# Changing a nanobody against a histidine phosphatase family protein

The target is a histidine phosphatase family protein: MNEVTVILWRHAPTPDNAAGRLQGRSDTPAGESGLLLGSAAAGLILKKYGVPTRIFSSPLQRASATAQLLADAALAYQPESNLQVGEFGPTTVEVEIEDGINQRSYGVWEGMTLAEVHRHHPEELAIRNAGGDPDIPGWEAGHAVGKRVAEAITMRCMQTIKESQESVIPPVLVFTSHGSAIGTGVRNLLGVPEHEQLLGHLAHANWVELRFRTGAWTIERFNYGPS

The starting nanobody, numbered sequentially along its chain, is: QWQLVESGGGLVQAGGSLRLSCTASGFTVSKVLVGWYRQTAGNEREWVALIRIRGKTDYADSVKGRFTISRDNAKNTVYLQMNSLKPEDTAVYYCTAPDMFSGRGPPIYWGQGTPVTVSS

The predicted pose of the binder on its target:
Amino acid sequence: MNEVTVILWRHAPTPDNAAGRLQGRSDTPAGESGLLLGSAAAGLILKKYGVPTRIFSSPLQRASATAQLLADAALAYQPESNLQVGEFGPTTVEVEIEDGINQRSYGVWEGMTLAEVHRHHPEELAIRNAGGDPDIPGWEAGHAVGKRVAEAITMRCMQTIKESQESVIPPVLVFTSHGSAIGTGVRNLLGVPEHEQLLGHLAHANWVELRFRTGAWTIERFNYGPS
Amino acid sequence: QWQLVESGGGLVQAGGSLRLSCTASGFTVSKVLVGWYRQTAGNEREWVALIRIRGKTDYADSVKGRFTISRDNAKNTVYLQMNSLKPEDTAVYYCTAPDMFSGRGPPIYWGQGTPVTVSS
């Protein structure tokens, strides 16, 4: 099988998201109320795709905690539901850390609210909002983020194709990551110029469904999930 | 039909104990994450405790050491054992669970609530 289904899953909401703070590479924890929404998303993923072949996560706690909800739900998954026919995959699956899908570094803006950034860096914020790279210390350029995320996803797809035996059903890979990382990665995979703002909003706990077929990528669904 | 029914609330003196029950129908409590929340008059609901599918429990700092969440799979019921109760624990207590498999209702189900009053 030369086909892989890829789910790019945005982590569940955190308290810092509610406070409007830019988190970037800062390792802020998941909020307990966000885990309820993340669990609902995990259930929908299982219902639609079955137990994933592999689950990958960014190294940050908010992403790995979200990914663990899916791994735990997969353990409890029962094929005796009304839609039992055709469900496949392992009965258990563990979360694997994939550093390449880490969030964009926001540099010195990490921990600031957008209002604080606007007050102190209005011109740089305007550049960021237009899809460019502001000139601030520690900012990770969009091209660099897109390249590393796309390479990590593609490498895991190719590895899985090599490791899967002649399966009738395509493998399903879940990558739990972050809004900026997912958006920039998808644009890179599809060959969209980085200055084009072609993709809309991806809500927390929602996902993008992609298809990898013979080295080519397509979006099957965008911003699917409990929200 | 997914339902959560809370019971066991009532009036208790400060320092006392109470056990709340949350009985599920339409789904199995061991296959979903189950939480307890509480709400005081004029405020938003606040998280109290959580029990995960694999049995790990988490608690809000305000109740840690005093409250225990547990699960009885044979009765399809989640409990909240509340010890050393304080007047600030007075609230309506809600049981909650995510819709992990139906996909046709709200993403999170809530019970109707059971009131707890802790007198001084």
């Amino acid at each position: 099988m030369n086909e892989v289904t890829v789910i790019l899953w945005r982590h569940a909401p955190t308290p810092d998201n509610a406070a409007g703070r830019l988190q970037g590479r800062s390792d802020t924890p998941a909020g307990e109320s966000g885990l309820l929404l993340g669990s609902a998303a995990a259930g929908l993923i299982l219902k639609k795709y079955g137990v994933p072949t592999r689950i990958f996560s960014s190294p940050l706690q908010r992403a790995s905690a979200t990914a663990q909800l899916l791994a735990d739900a997969a353990l409890a998954y029962q094929p005796e539901s009304n839609l039992q026919v055709g469900e496949f995959g392992p009965t258990t699956v563990e979360v694997e850390i994939e550093d390449g899908i880490n969030q964009r570094s926001y540099g010195v803006w990490e921990g600031m609210t957008l209002a604080e950034v606007h007050r102190h860096h209005p011109e740089e914020l305007a550049i960021r909002n237009a899809g460019g790279d502001p000139d601030i210390p520690g900012w990770e350029a969009g091209h660099a983020v897109g390249k590393r995320v796309a390479e990590a996803i593609t490498m895991r797809c190719m590895q899985t194709i090599k490791e899967s035996q002649e399966s009738v059903i395509p493998p399903v890979l879940v990558f739990t990551s972050h809004g900026s990382a997912i958006g920039t990665g998808v644009r890179n995979l599809l060959g969209v110029p980085e200055h084009e703002q072609l993709l809309g909003h991806l809500a927390h706990a929602n996902w993008v469904e992609l298809r990898f077929r013979t080295g080519a990528w397509t979006i099957e669904r965008f911003n699917y999930g409990p929200s | 039909q997914w339902q959560l029914v809370e019971s066991g609330g009532g009036l208790v003196q400060a320092g006392g104990s109470l056990r709340l029950s949350c009985t599920a129908s339409g789904f199995t409590v061991s296959k979903v994450l189950v939480g307890w929340y509480r709400q005081t008059a004029g405020n938003e609901r606040e998280w109290v405790a959580l029990i995960r599918i694999r049995g790990k429990t988490d608690y809000a700092d305000s109740v840690k050491g005093r409250f225990t969440i547990s699960r009885d799979n044979a009765k399809n019921t989640v409990y909240l054992q509340m010890n050393s109760l304080k007047p600030e624990d007075t609230a309506v207590y809600y049981c909650t669970a995510p819709d992990m498999f139906s996909g046709r209702g709200p993403p999170i189900y809530w019970g109707q609530g059971t009131p707890v009053t802790v007198s001084s």

Every structure and every verdict on binding here comes from a computed prediction, and none from a measurement.

## Design 1: D58Y

What does D58Y do to the nanobody's binding?

Prediction: It greatly impairs binding compared with the starting design.

Binder D58, in the CDR2 loop, sits near the like charge of target E32. Tyrosine removes that pairing and packs against E32, while binder R52 gains a salt bridge to target D72. These contacts look favorable and do not explain the loss. D58 stays.

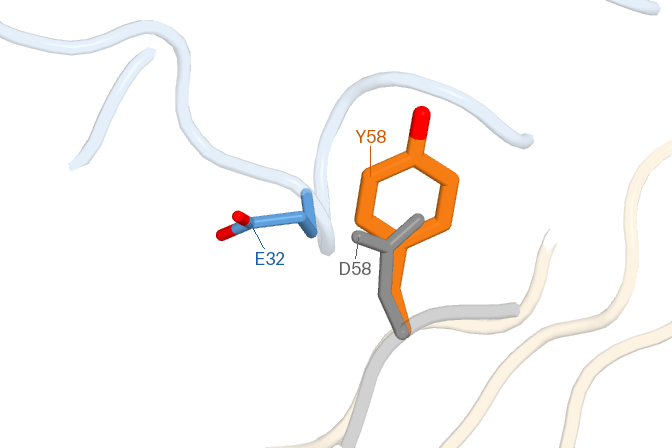
D58Y beside target E32, with the old side chain in gray, the new one in orange and the target in blue. Dashes in these pictures mark polar contacts in a single prediction; the text counts only contacts that most of the models share.

## Design 2: G103M

With G103M, is binding to the target tightened or loosened?

Prediction: Loosened, by the look of it.

Binder G103, in CDR3, only grazes target L44, whereas methionine packs against it. The added hydrophobic contact may be worth less than the backbone freedom of glycine. The starting nanobody remains the best design so far.

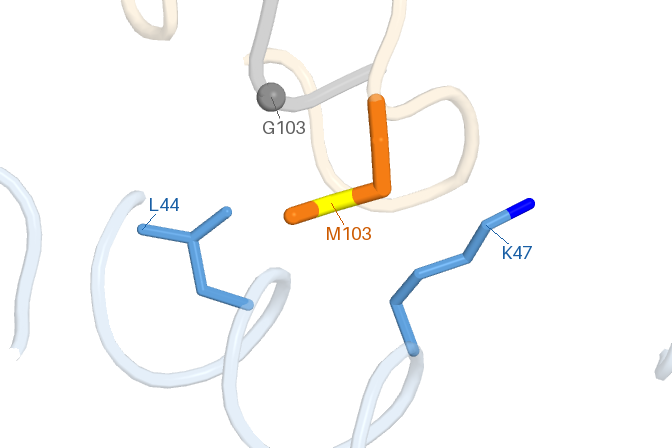
G103M with target L44 and K47.

## Design 3: M100P

Does the M100P variant bind less well than the best design so far?

Prediction: Yes, far less well.

Binder M100, in CDR3, lies against target S39, G43 and A73. With proline, the nanobody cannot be placed reliably, so there are no new contacts to interpret. A shorter side chain and a stiffer backbone may not suit this version of the loop, and the change is dropped.

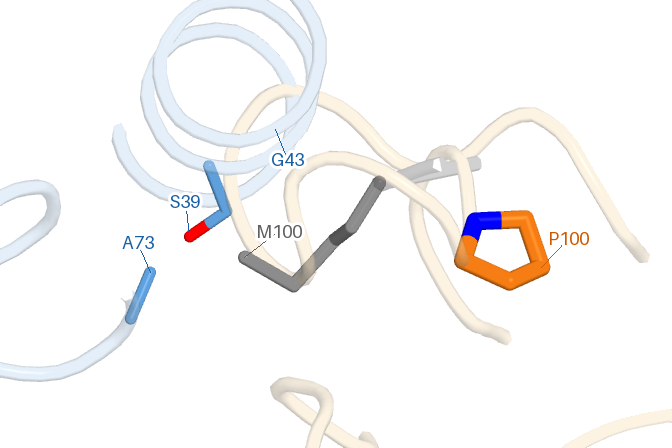
M100P laid onto the earlier design's pose, with target S39, G43 and A73.

## Design 4: D99W

Is the interaction likely to be reinforced by D99W?

Prediction: No, it is likely to be severely undermined.

Binder D99, in CDR3, makes only marginal contact with target A40, and the tryptophan variant has no dependable binding geometry. The large ring may be hard to accommodate, or aspartate may help shape the loop. D99 is retained.

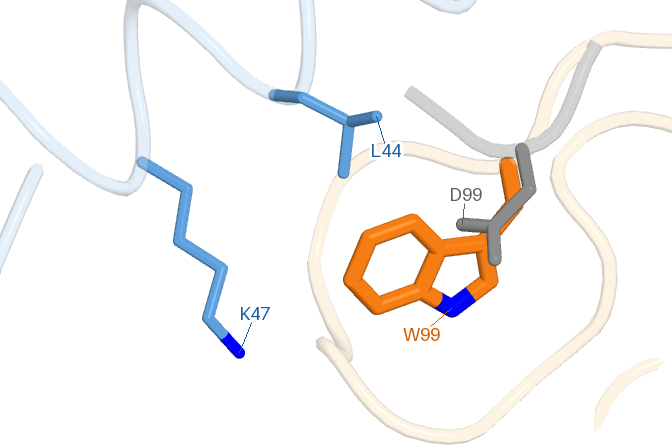
D99W with target L44 and K47.

## Design 5: L50N

A quick check on L50N: gain, loss or wash?

Prediction: A gain.

Binder L50, in CDR2, just brushes target E32 and L35. Asparagine is similar in size, but its amide forms a hydrogen bond to the backbone of E32, which a leucine side chain cannot do. That bond plausibly outweighs the packing lost between binder L33 and target S39. L50N is carried forward.

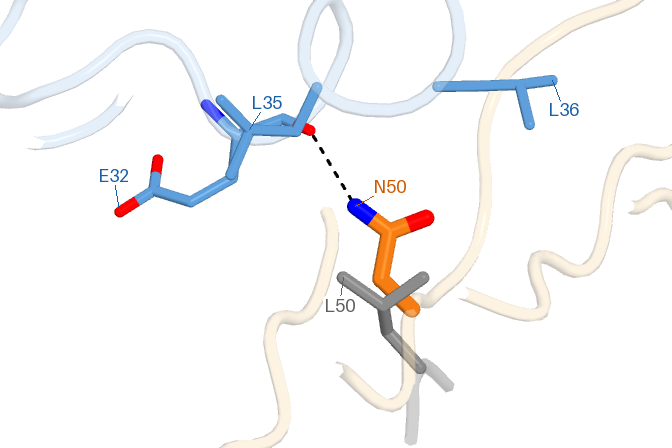
L50N with target E32, L35 and L36.

## Design 6: V32F

Would you expect V32F to loosen the hold of the L50N design?

Prediction: Yes, it loosens.

Binder V32, in CDR1, rests against target Y77. Phenylalanine might seem a natural partner for that ring, yet it keeps no lasting contact with the target. The compact valine probably fits the space better, and it stays.

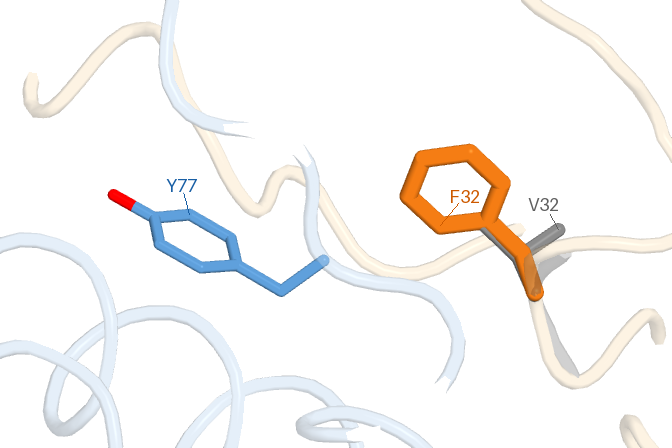
V32F with target Y77.

## Design 7: D58Y

What does D58Y do to binding with L50N in place?

Prediction: It sharply impairs binding.

Binder D58 touches target E32 in the best design so far, despite their shared negative charge. With tyrosine, the nanobody's placement becomes uncertain. The new asparagine does not make this change acceptable, and it is discarded.

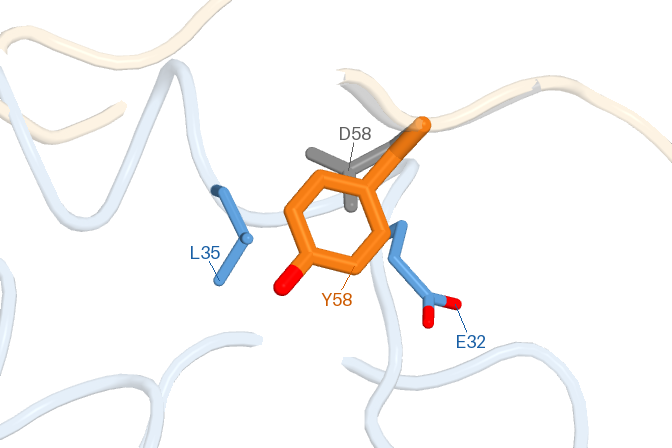
D58Y laid onto the earlier design's pose, with target E32 and L35.

## Design 8: I53M

Does I53M tighten or loosen binding?

Prediction: It appears to loosen it greatly.

Binder I53, in CDR2, sits against D72, A73 and A76 on a target helix. Methionine keeps D72 and A73 but loses A76. Both side chains are hydrophobic, so the branched shape of isoleucine may be what matters. I53 is kept.

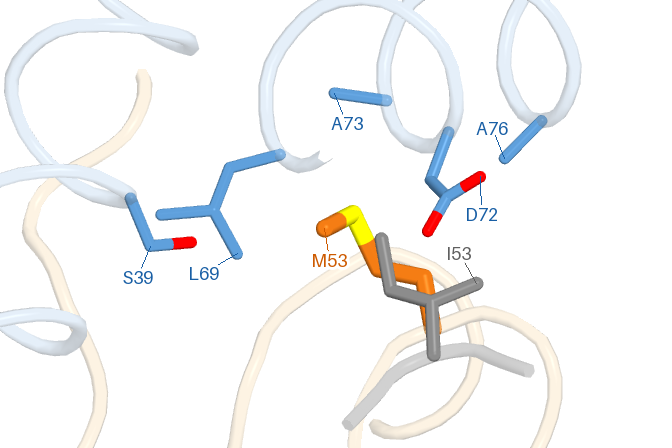
I53M with target S39, L69, D72, A73 and A76.

## Design 9: D58R

Does the D58R variant bind less well than the best design so far?

Prediction: Yes, much less well.

Replacing binder D58 with arginine offers an opposite charge to its neighbor, target E32. Yet no trustworthy arrangement of the complex emerges, so no salt bridge can be claimed. Simple charge matching is a poor guide here, and L50N remains the only change kept.

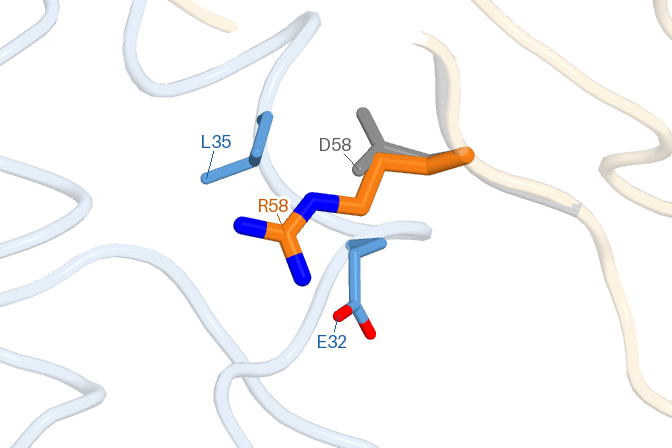
D58R laid onto the earlier design's pose, with target E32 and L35.

## Design 10: G105M

Is G105M likely to reinforce the interaction?

Prediction: Yes, and by a large margin.

Binder G105, in CDR3, has no persistent contact with the target. Methionine reaches P226 in a target loop, and binder P107 gains packing against target L44. The backbone hydrogen bond from binder S102 to target K47 disappears, but the added nonpolar contact seems to more than compensate. L50N/G105M becomes the best design so far.

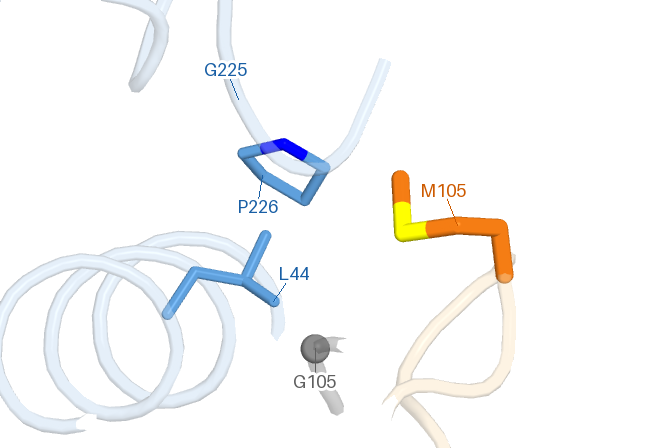
G105M with the old binder laid onto the new pose, beside target L44, G225 and P226.

## Design 11: N50L

Is N50L a gain, a loss or a wash?

Prediction: A large loss.

Restoring leucine at binder position 50 trades the hydrogen bond to the backbone of target E32 for packing against E32 and L35. Binder R52 also loses target L35, and binder P107 loses target L44. The reversal supports the idea that a polar bond suits this spot better than hydrophobic packing. N50 stays.

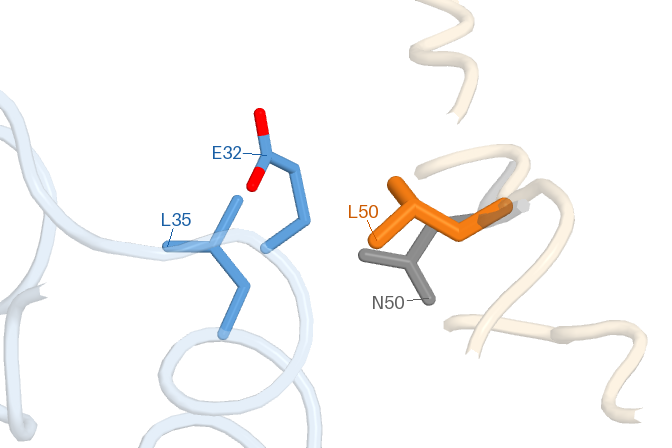
N50L with target E32 and L35.

## Design 12: P106A

Would you expect P106A to loosen the nanobody's hold?

Prediction: Yes, considerably.

Binder P106, in CDR3, only skims target P226, and alanine makes no stable contact. The effects spread further: binder M105, P107 and R52 lose their packing against target P226, L44 and L35, respectively. Proline is retained, and its rigid ring probably serves to position its neighbors.

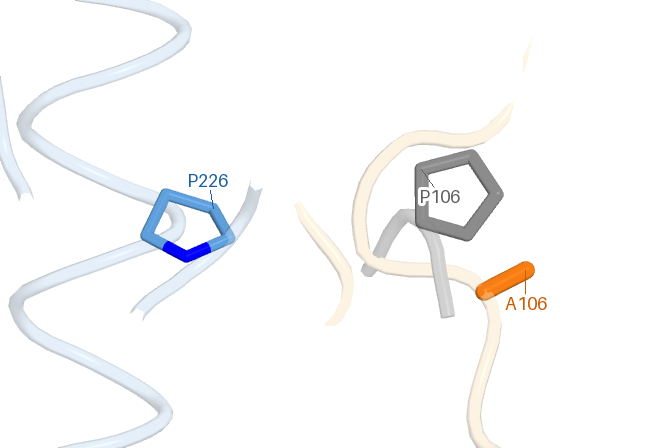
P106A with target P226.

## Design 13: P107K

How does P107K affect binding?

Prediction: It strongly impairs binding.

Binder P107, in CDR3, nestles against target L44 and P226. Lysine holds neither, and binder R52 comes away from target L35. A flexible, charged side chain seems a poor substitute for a compact ring on this nonpolar patch, and the change is dropped.

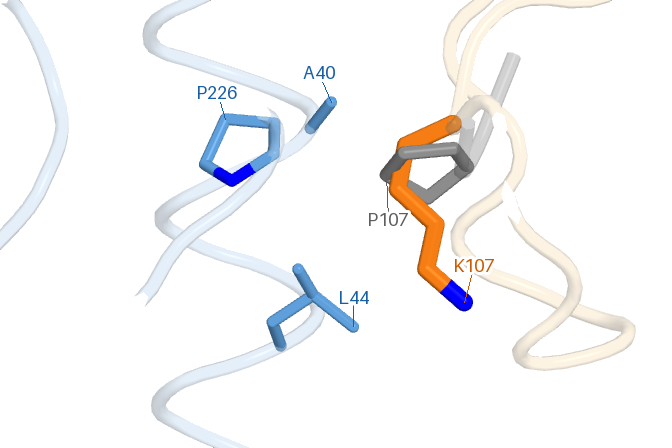
P107K with target A40, L44 and P226.

## Design 14: R52L

With R52L, is binding tightened or loosened?

Prediction: Much loosened, by the look of it.

Binder R52, in CDR2, packs against target L35, while leucine makes only glancing contact with target L35 and L69. Arginine may be useful for its reach, since a long charged side chain can also supply packing. R52 is kept.

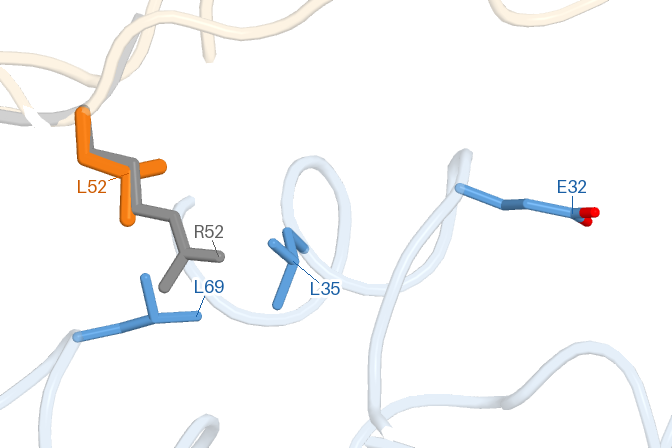
R52L with target E32, L35 and L69.

## Design 15: I53P

Does the I53P variant bind less well than the best design so far?

Prediction: Yes, far less well.

Proline gives up the contacts that binder I53 makes with target D72, A73 and A76, and binder R52 loses target L35. Together with I53M, this suggests that the helix surface prefers the particular shape of isoleucine, which stays.

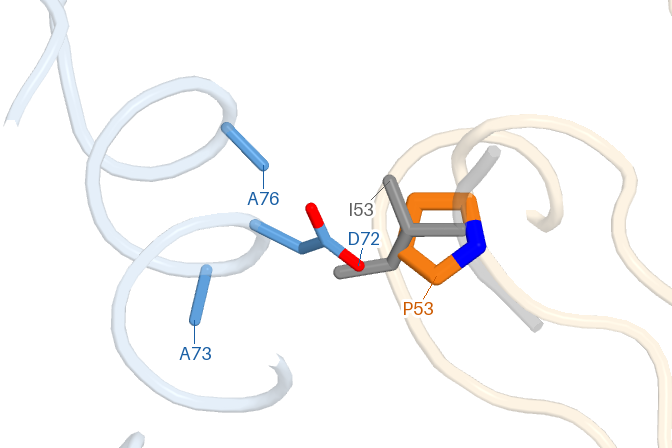
I53P with target D72, A73 and A76.

## Design 16: D58S

Is the interaction likely to be reinforced by D58S?

Prediction: No, it is likely to be badly undermined.

Serine removes the like charge at binder position 58, keeps the packing against target E32 and adds a hydrogen bond to it. Binder R52 gains a salt bridge to E32 but leaves target L35. Tyrosine, arginine and serine all fare poorly here, and the contacts offer no common explanation. D58 is retained.

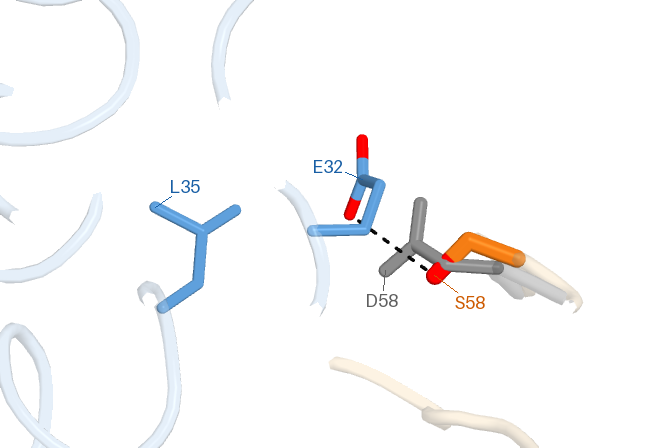
D58S with target E32 and L35.

## Design 17: M100P

A quick check on M100P, now added to L50N/G105M: gain, loss or wash?

Prediction: Roughly a wash.

Binder M100 now packs only against target G43. Proline keeps that contact, adds target L44 and makes a backbone hydrogen bond to target K47. Binder F101 also gains packing against K47, and binder W110 against target L36. These extra contacts bring no clear benefit, so M100 stays. Still, the contrast with Design 3 suggests that the cost of a change depends on the rest of the binder.

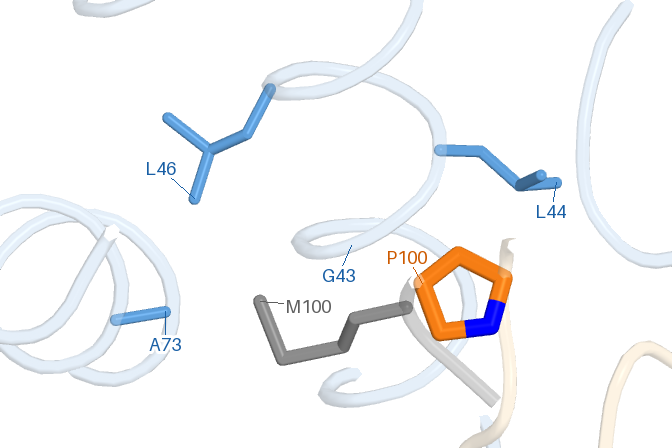
M100P with target G43, L44, L46 and A73.

## The final design: L50N/G105M

The best design overall is L50N/G105M. It is predicted to bind far better than the starting nanobody, and its interface is modelled with confidence.

Its sequence is: QWQLVESGGGLVQAGGSLRLSCTASGFTVSKVLVGWYRQTAGNEREWVANIRIRGKTDYADSVKGRFTISRDNAKNTVYLQMNSLKPEDTAVYYCTAPDMFSGRMPPIYWGQGTPVTVSS

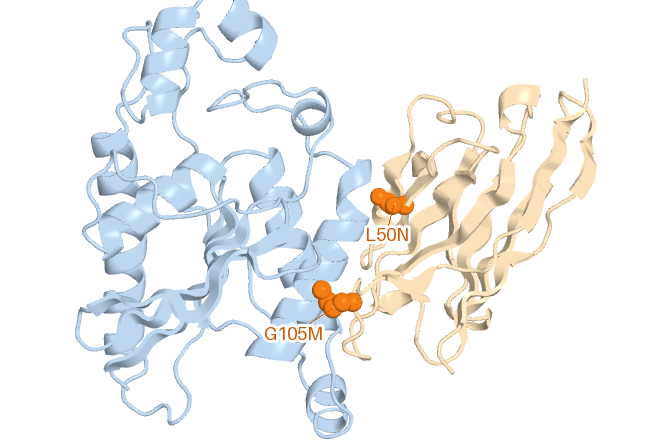
The whole final complex, with the target in pale blue, the binder in pale orange and the L50N/G105M side chains as orange spheres.

## What this target wants from a binder

The predictions favor a binder that covers the target's helical surface around L36 and A73 and reaches the loop at P226. Binder L33, Y37, T96 and I108 gather around target L36, binder W47 meets target E32 and S33, and binder P98 covers target S39 and A40. Binder R54 adds a salt bridge to target D72. None of these binder positions is varied, so their importance is inferred from contacts alone.

In CDR2, the predictions favor asparagine at 50 to bond with the backbone of target E32, the long arginine at 52 against target L35, and the branched isoleucine at 53 against target D72, A73 and A76. Aspartate at 58 is preferred to every replacement tried, despite the nearby like charge. In CDR3, they favor methionine at 105 and proline at 107 on the nonpolar patch formed by target L44 and P226, with proline at 106 probably supporting both.

The predictions argue against the bulkier side chains tried at binder positions 32, 99 and 103, and against replacing the prolines at 106 and 107. Proline at 100 is neutral at best. An added contact or a tidier charge pairing is not enough by itself to improve predicted binding, so each change needs judging in the design that will carry it.